Researcher: The site on this bacterial DUF3303 domain-containing protein mixes aromatic and aliphatic side chains with charged ones, so a nanobody must cover greasy surface while leaving the polar groups with partners.

The target sequence is MKYMIIERYRPGRVKEIYERFDAKGRMMPEGVKYIGSWINTDVTVCYQLMESDSEEKLQEWIRCWSDLVDFEIVPVISSATARGKVFTK

The starting nanobody is EVQLVESGGGLVQTGDSLRLSCAASGSDVGTLIMAWFRQAPGKQRELVARVIRGGRTQYADFAKVRFTISRDTAKQTVYLQMSSLRPEDTAVYYCAVQTLHGDYWGQGTQVTVSS

Folding the sequences together gives this model.
Amino acid sequence: MKYMIIERYRPGRVKEIYERFDAKGRMMPEGVKYIGSWINTDVTVCYQLMESDSEEKLQEWIRCWSDLVDFEIVPVISSATARGKVFTK
Amino acid sequence: EVQLVESGGGLVQTGDSLRLSCAASGSDVGTLIMAWFRQAPGKQRELVARVIRGGRTQYADFAKVRFTISRDTAKQTVYLQMSSLRPEDTAVYYCAVQTLHGDYWGQGTQVTVSS
Repeated sequence: MKYMIIERYRPGRVKEIYERFDAKGRMMPEGVKYIGSWINTDVTVCYQLMESDSEEKLQEWIRCWSDLVDFEIVPVISSATARGKVFTK
Repeated sequence: EVQLVESGGGLVQTGDSLRLSCAASGSDVGTLIMAWFRQAPGKQRELVARVIRGGRTQYADFAKVRFTISRDTAKQTVYLQMSSLRPEDTAVYYCAVQTLHGDYWGQGTQVTVSS
């Protein structure tokens, strides 16, 4: 399933986030895939598209970063899937 | 924007060695994570090796013994030295720069290992 992850960088922690990434990468566990991400112009909120076998595996990944980042997990679907939901009722 | 140019691929025999090069250019390519991936026909792209900040290296299990990644930070170039090549190493090898907010890919270089 695809998820849009809203990552809100905790105030004053942005350099630590970059340093941890430089040292360890994304630290994705098995079953979690990075698709892409974009940062807002203030470098405070990252919008990251991911795919995961389960929300439990996604939470495992989140714990690697939750000391620096506050997370919101939003399940997302394609436009074609959304159209199907709209027009099958 | 980062631009990546791979070179050094080709047709080799089982047991041969081959050195791949990847030059990175563009604004602000600094101390980014650089990596080699490969994709064999019908398979998913897989990590081979990466160089992270401070020059530390990470390897896939299949690469730990036979492949060596290195980086020339002044030239923003990463190398993959491959030795004891086998037919199963046949793949397109891709250079990548990995950043916190996205990955950048080269066009790939073909490595073909014949028996």

Modeller: All structures and binding outcomes here are predictions from modelled complexes, not measurements. Numbering runs sequentially along each chain, without an antibody scheme.

At the start, the binder's CDR3 reaches between a target helix and the neighboring strands. Its L100 rests against the helix residues I17, Y18 and F21, while its H101 meets target Y9, Y18, I39 and C46. Binder I33 in CDR1 also covers F21, and I52 in CDR2 touches target A23. Salt bridges join binder R53 to target D22 and binder D103 to target R26. Each step is compared with the parent, the best design up to that point.

Researcher: The first change to the binder is L100S, in CDR3. How does it fare?

Modeller: It is computed to be strongly unfavorable. Leucine covers target I17, Y18 and F21, and its backbone hydrogen-bonds to S37. With serine, the complex cannot be modelled reliably. A small polar side chain probably leaves that hydrophobic patch unfilled. The starting design remains the parent.

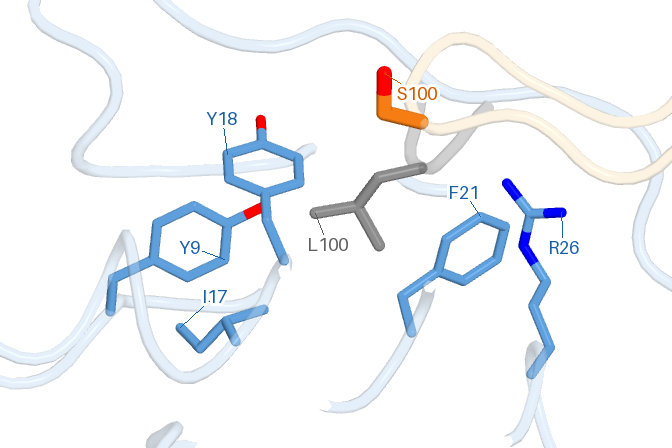
L100S near target Y9, I17, Y18, F21 and R26, with the old side chain gray, the new one orange and target residues blue. The close-ups each come from a single predicted structure, whose polar contacts are dashed; the text goes by what most predictions agree on, which may be fewer bonds.

Researcher: What about T99H, next door?

Modeller: The calculation favors it, and it becomes the parent. Histidine keeps threonine's backbone hydrogen bond to target R26. Nearby, binder L100 trades its backbone bond to S37 for one to R26, and binder R53 loses its packing against D22. The loop may settle differently, but no new contact of the histidine side chain explains the gain.

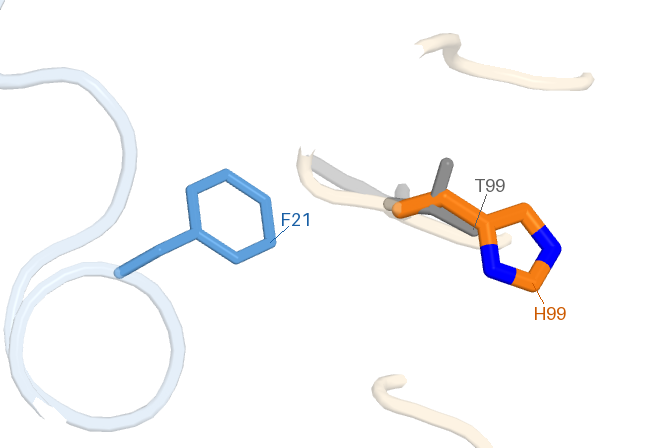
T99H beside target F21.

Researcher: And I52L in CDR2 together with H101Y in CDR3?

Modeller: The pair is computed to be favorable, and both changes carry forward. Binder I52 only grazes target D22 in the parent, whereas leucine lies against K24. At 101, histidine hydrogen-bonds to target Y9 and Y18 and touches I39 and C46. Tyrosine gives up the bond to Y18, keeps the one to Y9, and rests against Y9, Y18, I39 and C46.

Elsewhere, binder R53 regains its packing with D22, D103 settles against target Y34, and L100 loses its backbone bond to R26. A larger ring plausibly suits the aromatic surroundings of 101, but neither change can take the credit alone.

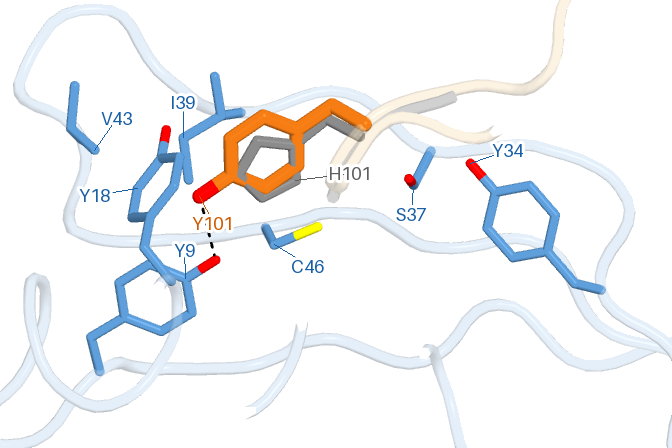
H101Y among target Y9, Y18, Y34, S37, I39, V43 and C46.

Researcher: What does I33H do in CDR1?

Modeller: It is strongly disfavored by the calculation, so the parent keeps isoleucine. Isoleucine leans on target F21. Histidine does too, and it also touches D22 and hydrogen-bonds to the F21 backbone. These contacts do not explain the loss, a reminder that an added hydrogen bond need not improve a design.

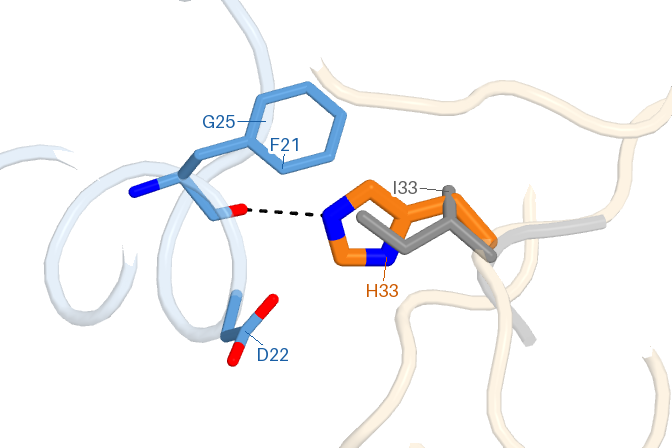
I33H with target F21, D22 and G25.

Researcher: And I33V at the same position?

Modeller: That is also computed to be strongly unfavorable and is dropped. Isoleucine's contact with target F21 gives way to a complex too uncertain to interpret. Valine is one carbon smaller, so it may fall short of the aromatic ring.

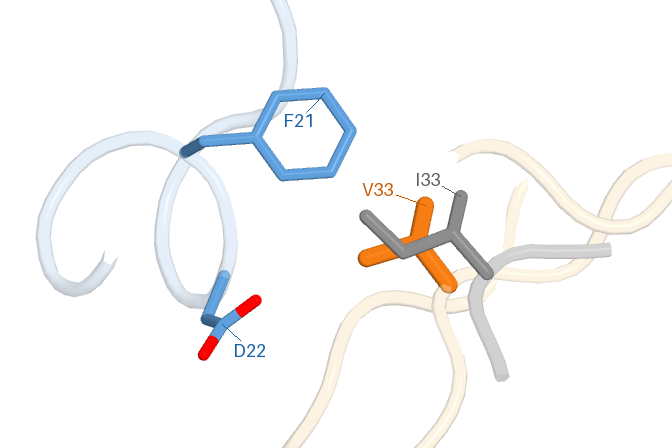
I33V next to target F21 and D22.

Researcher: Back in CDR3, how does L100F compare?

Modeller: The calculation disfavors it heavily, and leucine stays. In this parent, leucine sits against target Y18 and F21, while the phenylalanine variant has no dependable placement. Both side chains are hydrophobic, so shape is the likelier problem: a broad, rigid ring may not fit where leucine does.

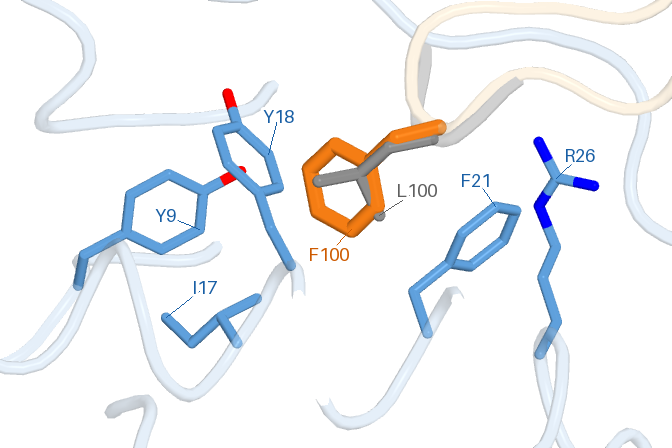
L100F with target Y9, I17, Y18, F21 and R26.

Researcher: The next step combines Y101R and D103N in CDR3. What comes of it?

Modeller: Together they are computed to be very unfavorable, and neither is kept. The parent's Y101 fits among target Y9, Y18, I39 and C46, and its D103 forms a salt bridge with R26 while touching Y34. The variant yields no trustworthy complex. Arginine would bring charge into a largely hydrophobic spot, and neutral asparagine cannot form the salt bridge. Either or both could be responsible.

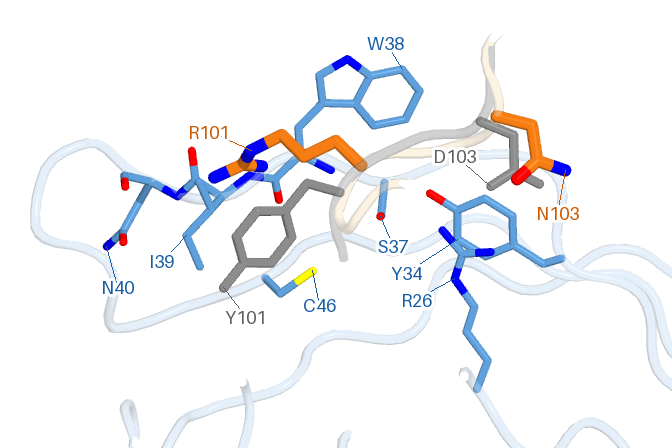
Y101R and D103N laid onto the earlier design's pose, with target R26, Y34, S37, W38, I39, N40 and C46.

Researcher: What about L52M in CDR2 with Y101G in CDR3?

Modeller: This step is strongly disfavored by the calculation, and the parent stands. Binder L52's contact with target K24 and Y101's contacts around Y9 give way to an unresolved arrangement. Glycine removes the whole ring and loosens the backbone, which makes it the more obvious suspect, but methionine's effect is not separated from it.

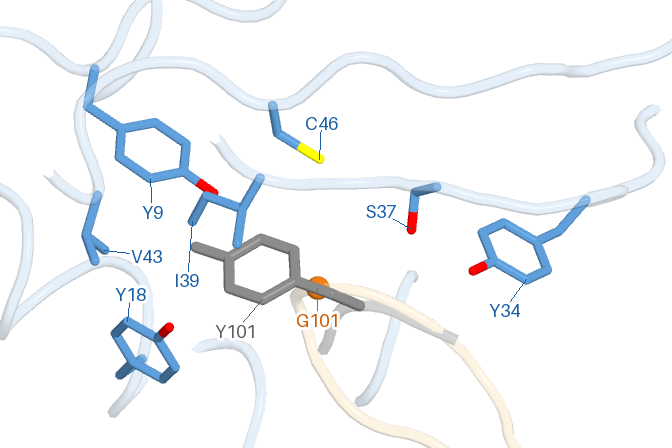
Y101G amid target Y9, Y18, Y34, S37, I39, V43 and C46.

Researcher: How does L100V fare?

Modeller: It is computed to be unfavorable by a wide margin and is discarded. Where leucine reaches target Y18 and F21, the valine variant cannot be positioned with any certainty. Valine is shorter and branches nearer the backbone, so it probably fills that space poorly.

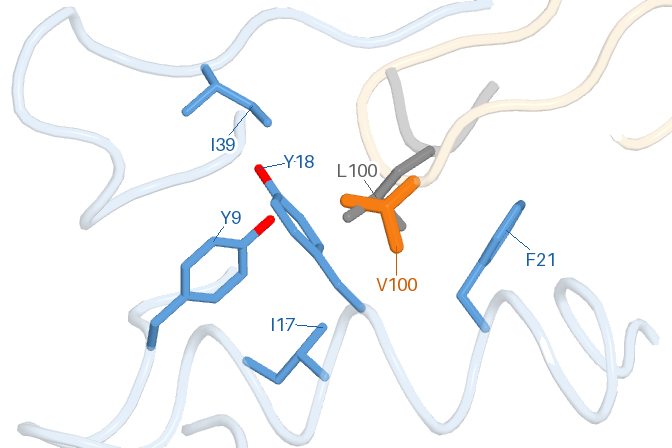
L100V near target Y9, I17, Y18, F21 and I39.

Researcher: And Q98Y with L100Y, both in CDR3?

Modeller: The calculation strongly disfavors the pair, leaving the parent unchanged. Binder Q98 only brushes target F21 and R26, while L100 is seated against Y18 and F21. With both tyrosines, no reliable interface emerges. Crowding at 100 would agree with the phenylalanine result, though the ring at 98 may contribute.

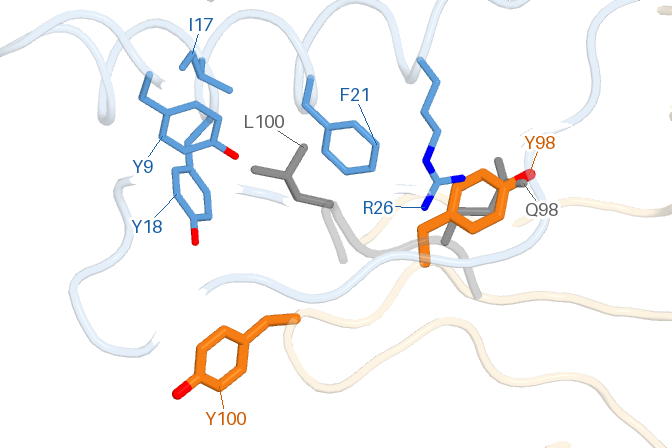
L100Y and Q98Y laid onto the earlier design's pose, with target Y9, I17, Y18, F21 and R26.

Researcher: What happens with L100I?

Modeller: It too is computed to be strongly unfavorable, so leucine is retained. The fit against target Y18 and F21 is replaced by an uncertain placement. Isoleucine has leucine's size and similar hydrophobicity, but branches one carbon closer to the backbone. That suggests the position depends on exact shape, either for the contact itself or for the loop's conformation.

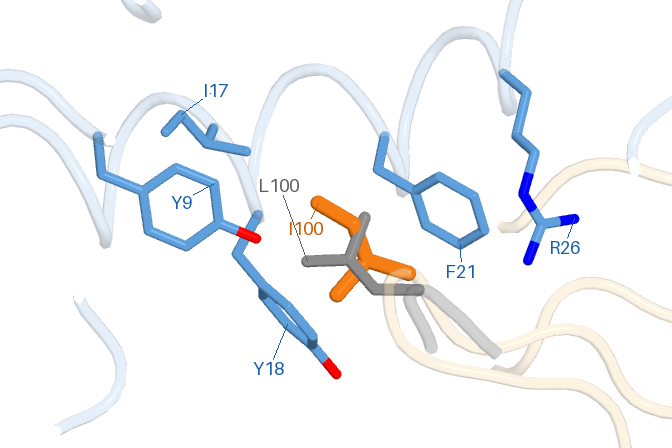
L100I with target Y9, I17, Y18, F21 and R26.

Researcher: In CDR2, what does L52F give?

Modeller: It is computed to be about neutral, and the parent keeps leucine. Leucine lies along target K24, and phenylalanine touches both K24 and A23. This end of the helix seems to have room for a larger hydrophobic group without rewarding it.

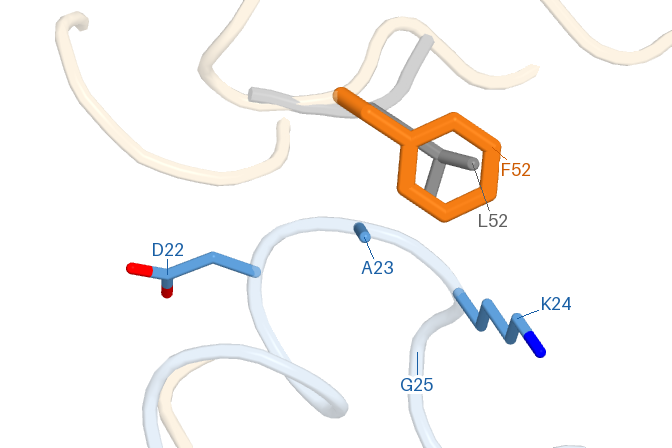
L52F beside target D22, A23, K24 and G25.

Researcher: And Q98V in CDR3?

Modeller: The calculation disfavors it sharply, and it is not kept. Glutamine makes only glancing contact with target F21 and R26, yet with valine the complex is no longer well defined. Such light contacts do not account for so large a loss. Glutamine may instead help support the shape of CDR3.

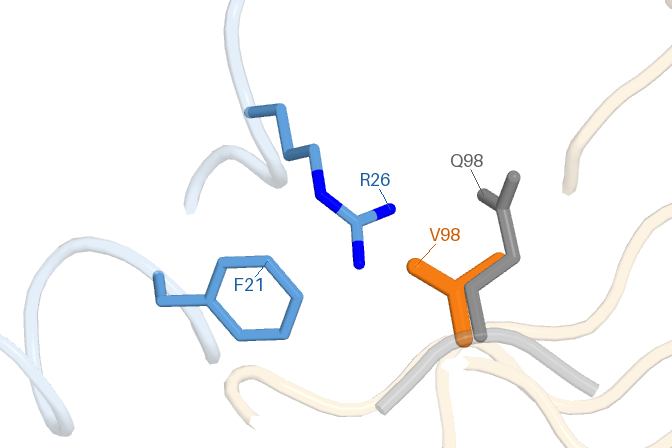
Q98V near target F21 and R26.

Researcher: How about L100G together with G102N, in the same loop?

Modeller: That combination is computed to be strongly unfavorable, and the parent stays. Binder L100 covers target Y18 and F21, and the G102 backbone hydrogen-bonds to Y34. The variant has no credible bound arrangement. Losing the leucine side chain could be enough, given the other changes there, so this says little about asparagine at 102.

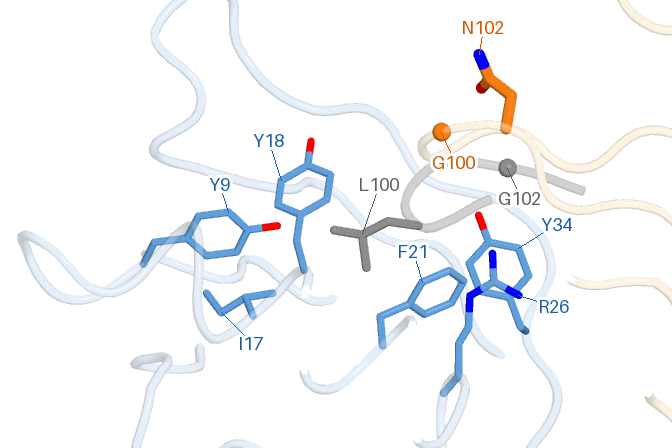
L100G and G102N laid onto the earlier design's pose, with target Y9, I17, Y18, F21, R26 and Y34.

Researcher: What does H99Y do in CDR3?

Modeller: It is favored by the calculation and becomes the new parent. Tyrosine makes the same backbone hydrogen bond to target R26 as histidine, so the contacts again leave the gain unexplained. Since histidine improves on threonine and tyrosine on histidine, a larger aromatic side chain may help hold the loop in a suitable shape.

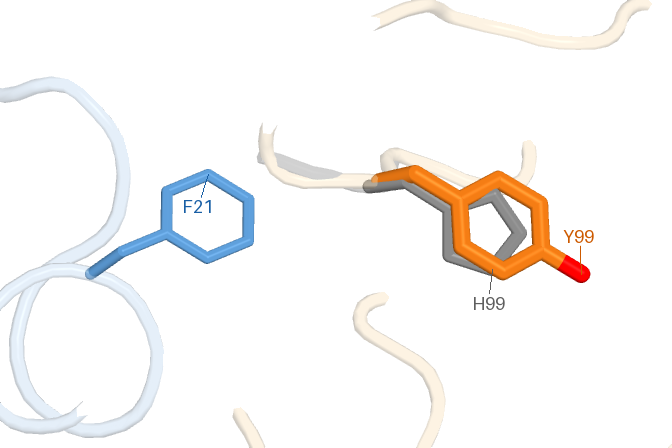
H99Y beside target F21.

Researcher: And I33H in CDR1, made on this parent?

Modeller: Here it is computed to be roughly neutral, and isoleucine stays. As before, histidine keeps the contact with target F21, adds one with D22 and hydrogen-bonds to the F21 backbone. The earlier parent, where this change is strongly disfavored, differs only at binder position 99. Tolerance at 33 therefore seems to depend on the rest of the binder, in a way these contacts do not reveal.

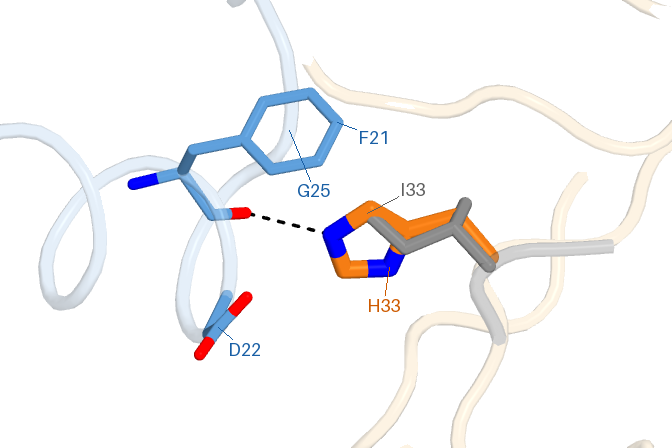
I33H with target F21, D22 and G25.

Researcher: Which design comes out best overall?

Modeller: The one carrying I52L, T99Y and H101Y relative to the start. It is strongly favored by the calculation over the starting nanobody, and its interface is predicted with confidence. In that model, binder R56 and Q58 in CDR2 also hydrogen-bond to the backbone of target A23 and K24, respectively.

Its sequence is EVQLVESGGGLVQTGDSLRLSCAASGSDVGTLIMAWFRQAPGKQRELVARVLRGGRTQYADFAKVRFTISRDTAKQTVYLQMSSLRPEDTAVYYCAVQYLYGDYWGQGTQVTVSS

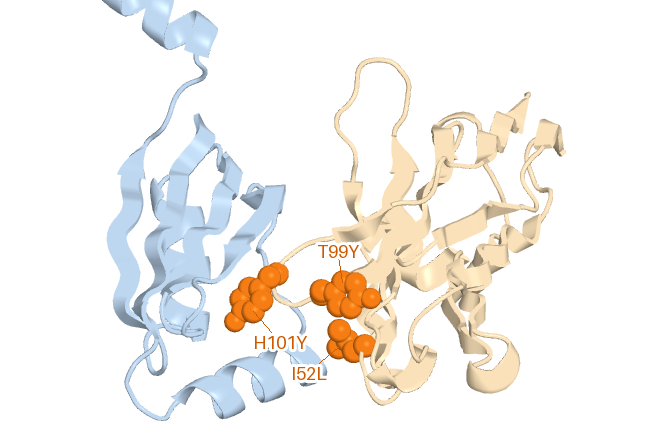
The whole final complex, with the target pale blue, the binder pale orange and side chains that differ from the start as orange spheres.

Researcher: So what does this target want from a binder?

Modeller: The predictions favor a closely fitted CDR3. They call for leucine at binder position 100 against target Y18 and F21, since smaller, aromatic and even isomeric replacements are all strongly disfavored. They favor tyrosine at 99, whose backbone bonds to target R26. Tyrosine at 101 suits the patch formed by target Y9, Y18, I39 and C46, although its support comes only from paired changes.

Around that core, the favored design has isoleucine at 33 over target F21 and leucine at 52 against K24, where phenylalanine does about as well. It retains the salt bridges from binder R53 to target D22 and binder D103 to target R26, along with G102's backbone bond to Y34, though no step tests these alone.

The predictions argue against valine at 33 or 98, and against the combinations that remove the ring at 101. Histidine at 33 is neutral at best. Glutamine is worth keeping at 98, however little of the target it touches.